The surface that this nanobody covers is a patch of strands and neighbouring loops, largely nonpolar, with an aromatic ring near its middle and positively charged side chains towards its edges. It belongs to the biotin carboxyl carrier protein of acetyl-CoA carboxylase, here from Alphaproteobacteria, which carries the biotin used in the first committed step of fatty acid synthesis. The binding effects described below are plausible but are predictions only, and the structures, too, were computed rather than measured.

Target sequence: MANKFDINSELVKKLADLLDETGLSEIEFESTGRRIRVARSIGGAVPAVTVASPASAAATPMSPVTSDAESSAEQRRGTPITSPMVGTIFLSPEPGAEPFIQVGDTISEGQTVMLIEAMKTYNPVRATKSGKVVQIFVEDSTPVEFDEELLLVE

Starting nanobody sequence: QVQLQESGGGLVQAGGSLRLSCAASGNLGLILNSGWYRQAPGKEREFVAGINIRGGTDYADSVKGRFTISRDNAKNTVYLQMNSLKPEDTAVYYCAVKDIGSRDPDSRYQYWGQGTQVTVSS

The predicted pose of the binder on its target:
């Protein structure tokens, strides 16, 4: 077999078809330490809200609790760094070690921000742009797809 | 730059054992992937064994159960224990690594050693 990722993609497609056929908003499948969650419309993508936007506005206090200090933008600001391949993301080099980056860090283009593992091979995920890390969209040991957004840099 | 130095090769009788070592030195970051390849005369270089930063290992079918890869992170050294050697294992063995600072896109290994000869006599 030349391409194990094709098998995983077909599974995801079957789950998505089932989701559409049954009218459910979300299906989650977990096997052998891997978790695949397929959601549509309202469900899965909406957790991006938790990640997103309203954290926000330096000058626009939507929430009086957070006065300023945050230069974070009101809308989706910055450039996302995306995954170069299908695989499993790791935020630190080893279990229990410090993460490569944290929200608020300044990173340089070419700097390693995460590792991605596929077929027992680890590759660095590098920043495609210099800037300040505004948000990290993924958790440690989480499977990701090609071009899935990993973090936001401004 | 990164330099890899293999050692431990030599001549051994069939059924014998050898332990190869590969010491990595130079401007080296955290090693992500380490492995061994071999090339027999007139043949293409082939994968033998690999070990990654999280301890996962894999082996070519022809060596499973006979060869064991391991590493010592403190010494930036990877080892290949070769047991039950056969004449077919005769080859130049190359160490390969990829560290976190490597600029090679999407390859499993970036740096290669010069090779050490293993010869198994029948």
């Amino acid at each position: 077999m030349a391409n194990k990722f094709d098998i995983n993609s077909e599974l995801v497609k079957k789950l998505a078809d089932l989701l559409d056929e049954t009218g459910l908003s979300e299906i989650e499948f977990e096997s052998t330490g891997r978790r695949i969650r397929v959601a549509r419309s309202i469900g899965g993508a909406v957790p991006a809200v938790t990640v997103a936007s309203p954290a926000s506005a330096a000058a626009t206090p939507m929430s009086p609790v957070t006065s300023d200090a945050e230069s974070s933008a009101e809308q989706r600001r910055g450039t996302p760094i995306t995954s170069p391949m299908v695989g499993t993301i790791f935020l630190s080099p080893e279990p229990g070690a410090e993460p490569f980056i944290q929200v608020g860090d300044t990173i340089s283009e070419g700097q390693t921000v995460m590792l991605i593992e596929a077929m027992k091979t680890y590759n660095p995920v590098r920043a495609t742009k210099s800037g300040k890390v505004v948000q990290i969209f993924v958790e440690d040991s989480t499977p990701v797809e090609f071009d899935e957004e990993l973090l936001l840099v401004e | 730059q990164v330099q890899l130095q293999e050692s431990g090769g030599g001549l051994v009788q069939a059924g014998g054992s050898l332990r190869l070592s590969c010491a990595a030195s130079g401007n080296l970051g955290l090693i992500l992937n380490s492995g061994w390849y071999r090339q027999a005369p007139g043949k293409e270089r082939e994968f033998v064994a690999g070990i990654n930063i999280r301890g996962g290992t894999d082996y070519a079918d022809s060596v499973k159960g006979r060869f064991t890869i391991s590493r010592d992170n403190a010494k930036n050294t990877v080892y290949l224990q070769m047991n039950s050697l056969k004449p077919e294992d005769t080859a130049v063995y190359y160490c390969a690594v990829k560290d976190i600072g490597s600029r090679d896109p999407d390859s499993r290994y970036q740096y290669w050693g010069q090779g050490t000869q293993v010869t198994v006599s029948s």

In the starting model, all three binder loops (CDRs) met the target. From CDR1, L30 lay against target P93, L32 against L115, Y122 and N123, and N33 against T121 and Y122, with a side-chain hydrogen bond to the backbone of Y122. From CDR2, N52 and T57 bonded to K120, I53 covered P93, E94 and Y122, and R54 spread over F90, E94, P95 and Y122 while bonding to the backbone of S92. From CDR3, K98 bonded to N123, I100 filled a nonpolar area at F100, T112 and L115, the backbone around residues 100 to 102 bonded to R126, and R108 reached T121. This design was the first lead.

The first variant carried L30G, in CDR1. In this model, the substitution appeared to leave the binder far worse at binding the target. L30 had rested on target P93, one nonpolar side chain against another. With G30 the model did not settle on a reliable placement, so no new contacts can be read. Glycine has no side chain to offer P93, which may be part of the reason, though one lost contact seems small for so large a drop. The starting design remained the lead.

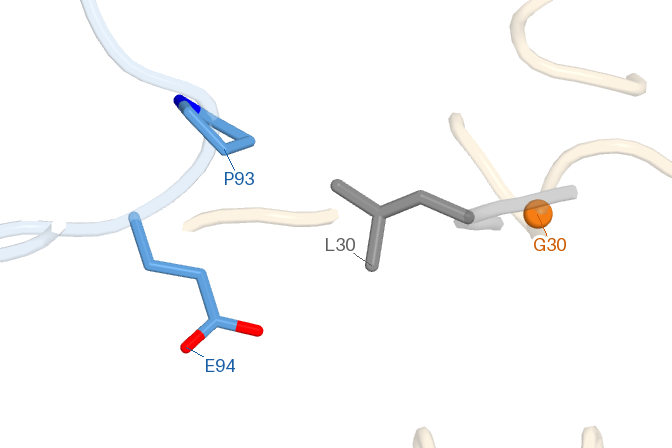
L30G in close-up, with the old side chain in gray, the new residue in orange and target residues P93 and E94 in blue. The close-ups each come from a single predicted structure, whose polar contacts are dashed; only those that persist from model to model count as bonds in the text.

The next variant combined L30N/N52Y/S102W, one substitution in each CDR. Against the current lead, it was predicted to be far weaker. In the lead, L30 touched P93, the N52 side chain bonded to the backbone of K120 and lay against Y122, and S102 bonded to R126 through its own backbone. The variant had no trustworthy pose in which to look for replacements. Tryptophan is much bulkier than serine and may not have fitted at 102, but the three changes cannot be separated. The lead was unchanged.

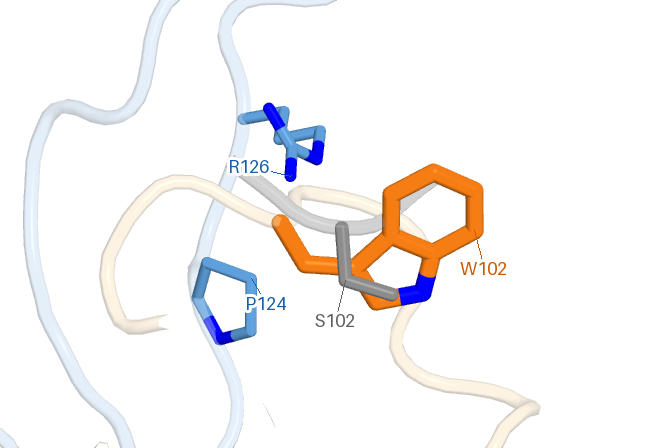
S102W in close-up, with the variant laid onto the earlier design's pose and target residues P124 and R126 shown.

The next variant carried R108P, near the end of CDR3. According to the structural model, the substitution increased binding to the target. R108 had both hydrogen-bonded to T121 and lain against it; P108 kept only the packing. The lost hydrogen bond was evidently not decisive in the model, and the rigidity of proline may have suited this stretch of loop. R108P was carried forward as the current lead.

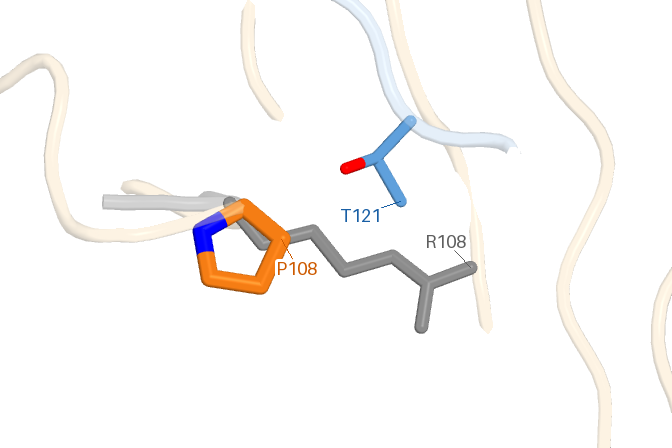
R108P in close-up, with target residue T121 shown.

Onto that lead, the next variant placed N52T/D106L/S107E, one substitution in CDR2 and two in CDR3. In this model, the set appeared to leave the binder about as good at binding the target as before. N52 had bonded to the backbone of K120 and touched both K120 and Y122, whereas T52 touched only Y122, and the backbone bond from T57 to K120 disappeared as well. In CDR3, D106 had made no lasting contact, but L106 lay against M85; residue 107 stayed at the fringe of N123 in either form. The nonpolar gain at M85 may have offset the losses at K120. The R108P design stayed in the lead.

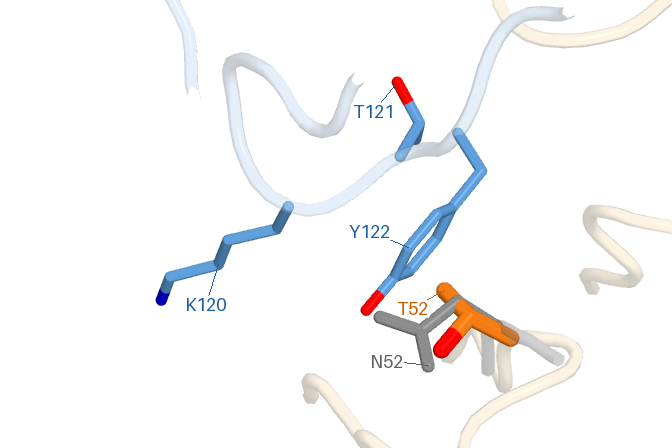
N52T in close-up, with target residues K120, T121 and Y122 shown.

The next variant carried R103P, in CDR3. Against the current lead, it was predicted to be roughly equivalent. R103 had only grazed R126, and P103 reached nothing on the target. Elsewhere, L32 lost its touch on P124, N52 on K120 and I53 on E94. Two arginines carry the same charge and gain little from being neighbours, which may be why removing one cost so little. The lead did not change.

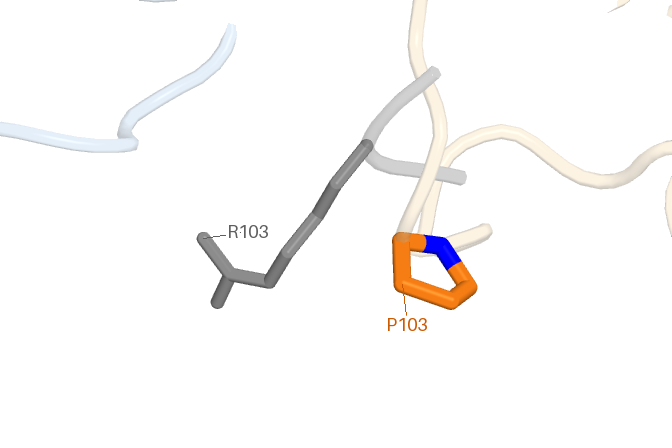
R103P in close-up, with the old binder laid onto the new pose and no target residue close enough to be drawn.

The next variant carried R54K, in CDR2. According to the structural model, the substitution decreased binding to the target. R54 had covered F90, E94, P95 and Y122, and its side chain had bonded to the backbone of S92. K54 kept only F90 and Y122. Around it, N52 no longer touched K120, I53 no longer touched E94, and the T57 backbone bond to K120 was gone. Both side chains are positively charged, so charge alone does not account for the result; the larger head group of arginine probably serves this spot better. R54 was retained in the lead.

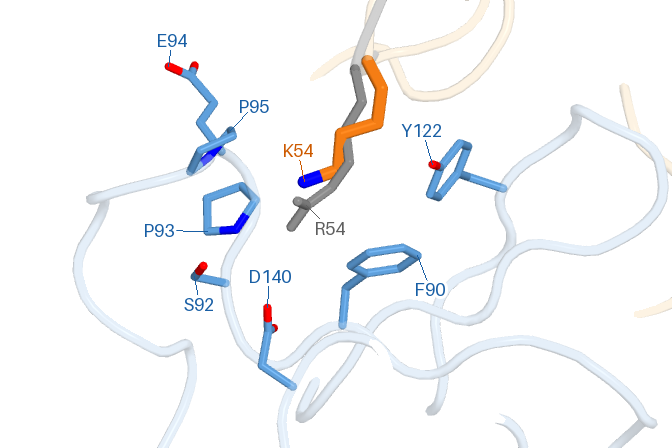
R54K in close-up, with target residues F90, S92, P93, E94, P95, Y122 and D140 shown.

The next variant carried D106L alone, in CDR3. In this model, the substitution appeared to leave the binder about equally good at binding the target. D106 had no steady partner, while L106 settled against M85, and N52 lost its packing on K120. A nonpolar side chain suits methionine, yet this contact brought no clear predicted benefit by itself. The lead still carried D106.

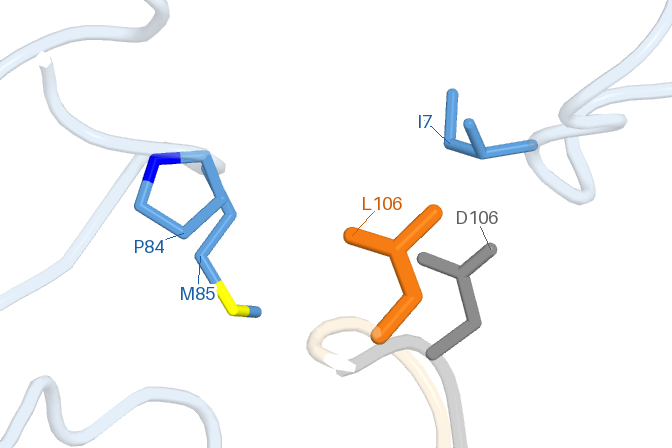
D106L in close-up, with target residues I7, P84 and M85 shown.

The next variant joined P105S/D106L/S107E, three neighbours in CDR3. Against the current lead, it was predicted to be stronger. P105 had skimmed M85 and N123, and S105 skimmed N123 only. L106 now lay against both P84 and M85, while E107, like S107 before it, stayed at the edge of N123. N52 lost its contact with K120, and I53 its contact with E94. Since D106L alone had been neutral, the gain must depend on its companions; perhaps serine, less rigid than proline, let the leucine settle more fully. P105S and S107E were not tested singly, so the credit stays shared. All three joined R108P in the new lead.

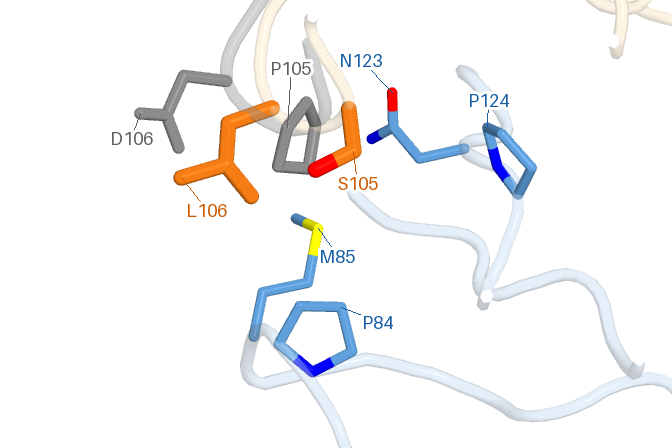
D106L and P105S in close-up, with target residues P84, M85, N123 and P124 shown.

The next variant carried I100L/S105P/P108E, all in CDR3. According to the structural model, the set greatly decreased binding to the target. L100 kept what I100 had: packing on F100 and T112 and a backbone bond to R126. P105 gained contact with P84, but L106 lost M85, E108 only brushed T121 where P108 had packed, and R103 came close to the like-charged R126. The weakened nonpolar contacts at 106 and 108 may have contributed, though the variant does not show which substitution did the harm. The lead kept I100, S105 and P108.

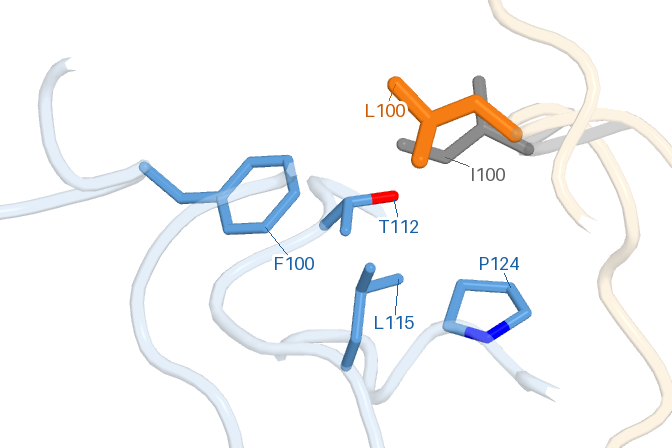
I100L in close-up, with target residues F100, T112, L115 and P124 shown.

The next variant combined L32W/R54K/S102W, again with one substitution in each CDR. In this model, the set appeared to leave the binder far worse at binding the target. L32 had covered L115, Y122, N123 and P124, R54 had held its broad contact and its bond to the backbone of S92, and S102 had bonded to R126 through its backbone. No dependable placement emerged for the variant. R54K had already looked harmful alone, so it may account for part of the loss; the shares of the two tryptophans remain unknown. The lead was unaltered.

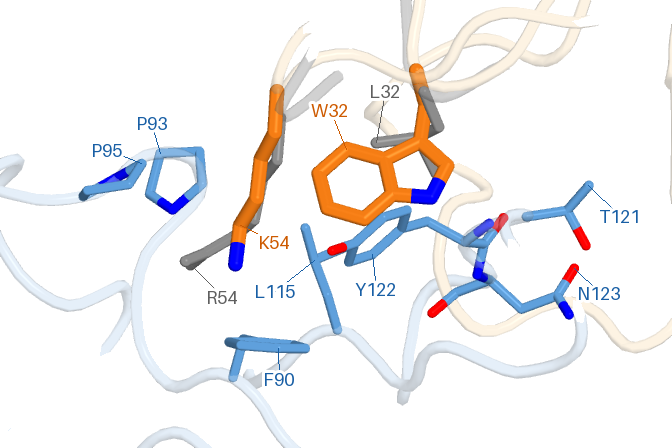
R54K and L32W in close-up, with the variant laid onto the earlier design's pose and target residues F90, P93, P95, L115, T121, Y122 and N123 shown.

The next variant carried I53N, in CDR2. Against the current lead, it was predicted to be far weaker. I53 had lain against P93 and Y122. The model could not place the N53 variant with confidence, so its contacts are unknown. Asparagine is polar and probably a poor exchange for isoleucine against proline and an aromatic ring. I53 stayed in the lead.

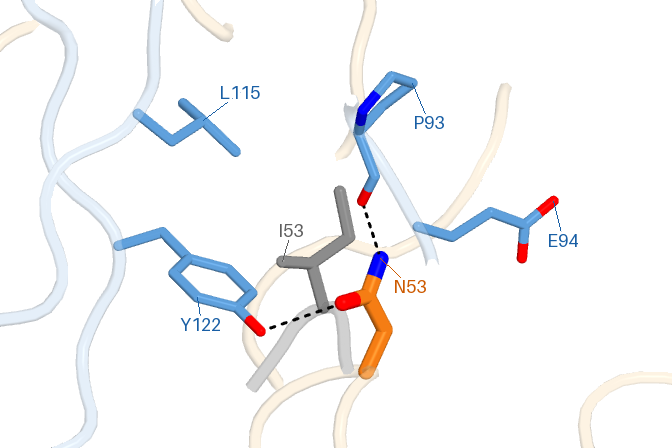
I53N in close-up, with target residues P93, E94, L115 and Y122 shown.

The next variant carried P108T, in CDR3. According to the structural model, the substitution decreased binding to the target. T108 still packed on T121, as P108 had, but I53 lost P93 and L106 lost M85. Threonine is polar and less rigid than proline, which may have left the loop less well held. P108 remained in the lead.

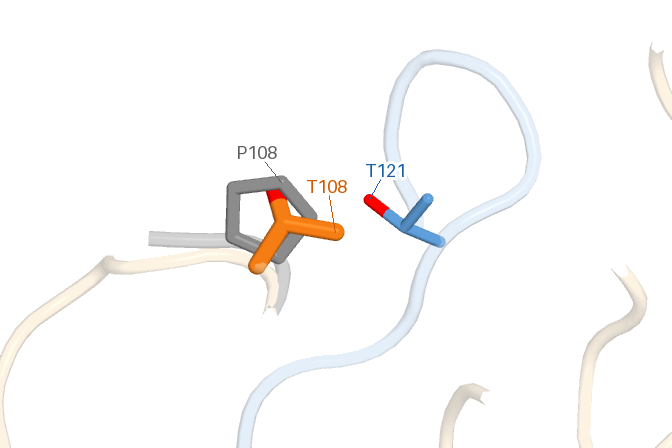
P108T in close-up, with target residue T121 shown.

The next variant combined N33M/I53Y/Y109T, spanning all three CDRs. In this model, the set appeared to leave the binder far worse at binding the target. N33 had packed on T121 and Y122 and bonded through its side chain to the backbone of Y122; I53 had covered P93 and Y122; Y109 had only skirted T121. The variant's position was too uncertain to interpret. Methionine cannot replace the hydrogen bond of asparagine, a likely but unisolated part of the loss. The lead stood.

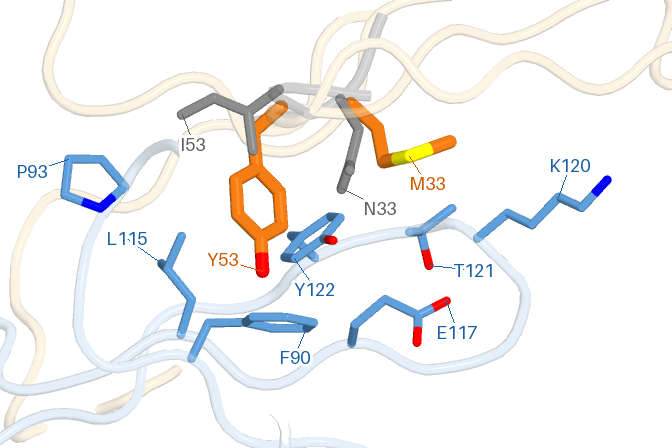
I53Y and N33M in close-up, with the variant laid onto the earlier design's pose and target residues F90, P93, L115, E117, K120, T121 and Y122 shown.

The next variant combined N33E/D58S/L106P, also spanning the three CDRs. Against the current lead, it was predicted to be far weaker. N33 had held T121 and Y122, D58 had lain against K120, and L106 had covered P84 and M85. Again, no pose was reliable enough to show what followed. Serine lacks the negative charge that aspartate brings to lysine, which may have mattered, but the substitutions were not separated. The lead was kept.

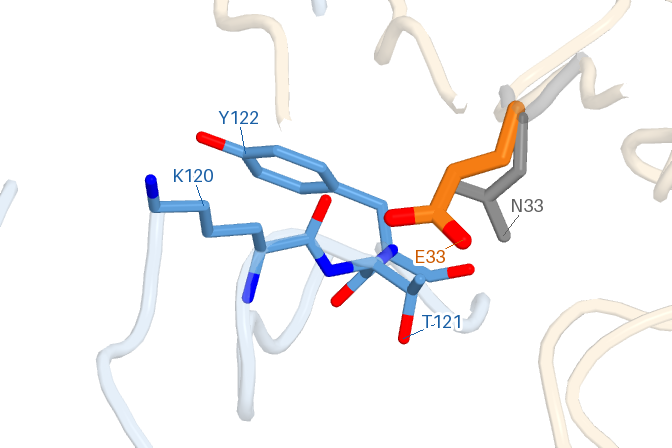
N33E in close-up, with the variant laid onto the earlier design's pose and target residues K120, T121 and Y122 shown.

The next variant carried N33F alone, in CDR1. According to the structural model, the substitution greatly decreased binding to the target. N33 had packed on T121 and Y122 while its side chain bonded to the backbone of Y122. The model gave F33 no firm position. Phenylalanine is larger and cannot make that side-chain hydrogen bond, a plausible cause of the drop. N33 stayed in the lead.

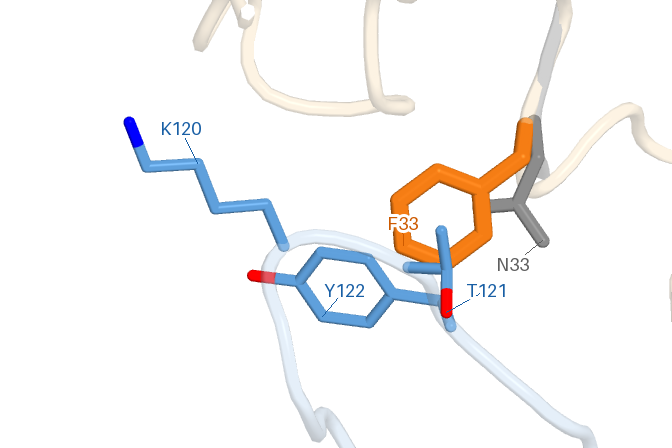
N33F in close-up, with the variant laid onto the earlier design's pose and target residues K120, T121 and Y122 shown.

The next variant carried S102G, in CDR3. In this model, the substitution appeared to leave the binder better at binding the target. S102 had bonded to R126 through its backbone, and G102 did the same. L30 lost its contact with P93, and G101 its backbone bond to R126, so the listed contacts do not explain the gain. The serine side chain had no listed role, and the smaller glycine may simply have sat more easily here. S102G was carried forward.

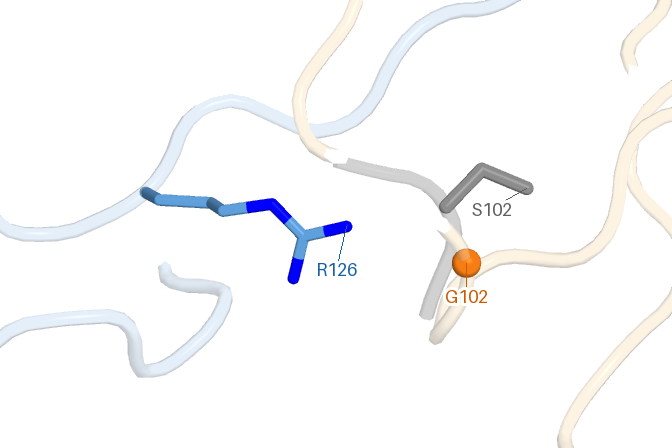
S102G in close-up, with target residue R126 shown.

That last variant was the best design overall. It differs from the starting nanobody by S102G/P105S/D106L/S107E/R108P, all in CDR3, and was predicted to bind far better. Its model also shows a salt bridge from D104 to R126 and a backbone bond from L106 to N123.

Best design sequence: QVQLQESGGGLVQAGGSLRLSCAASGNLGLILNSGWYRQAPGKEREFVAGINIRGGTDYADSVKGRFTISRDNAKNTVYLQMNSLKPEDTAVYYCAVKDIGGRDSLEPYQYWGQGTQVTVSS

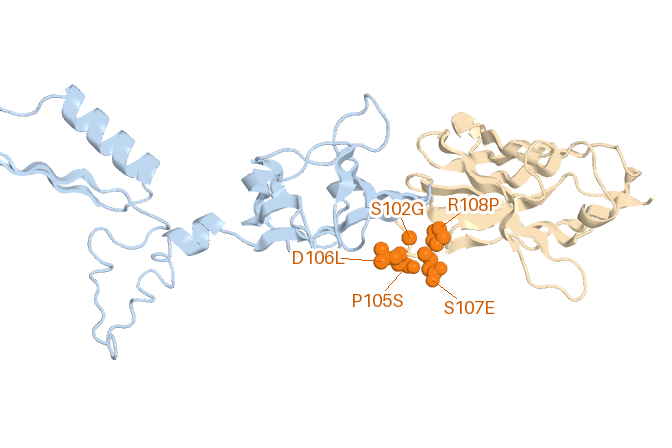
The whole complex, with the target in pale blue, the binder in pale orange and the side chains that differ from the start as orange spheres.

For this target, the predictions favor a binder that keeps its CDR1 and CDR2 contacts around Y122 and adapts CDR3 to the neighbouring surface. Position 33 wants asparagine, small and able to hydrogen-bond to the backbone of Y122; phenylalanine failed there alone, and methionine and glutamate failed in combinations. Position 53 wants a nonpolar side chain such as isoleucine against P93 and Y122; asparagine was far worse, while tyrosine failed only in company. Position 54 wants arginine, since lysine, with the same charge, was predicted to be weaker. Leucine is the safer choice at 30, although its contact with P93 is absent from the best model, so its role is not settled. L32, N52 and D58 are also worth keeping for their contacts, but their replacements were tested only in combinations.

In CDR3, position 108 favors proline over arginine or threonine, and glutamate appeared only in a failed set. Leucine at 106 suits P84 and M85, but its benefit showed only alongside S105 and E107. Glycine at 102 leaves the backbone free to bond to R126; tryptophan there occurred only in variants that fared far worse. I100 fits the nonpolar area at F100 and T112, and leucine remains unjudged on its own. Near R126, an acidic residue such as D104 makes sense, while R103 appears dispensable. Above all, the predictions advise against polar replacements where the binder meets proline or an aromatic ring, and against bulky ones where a small side chain already fits.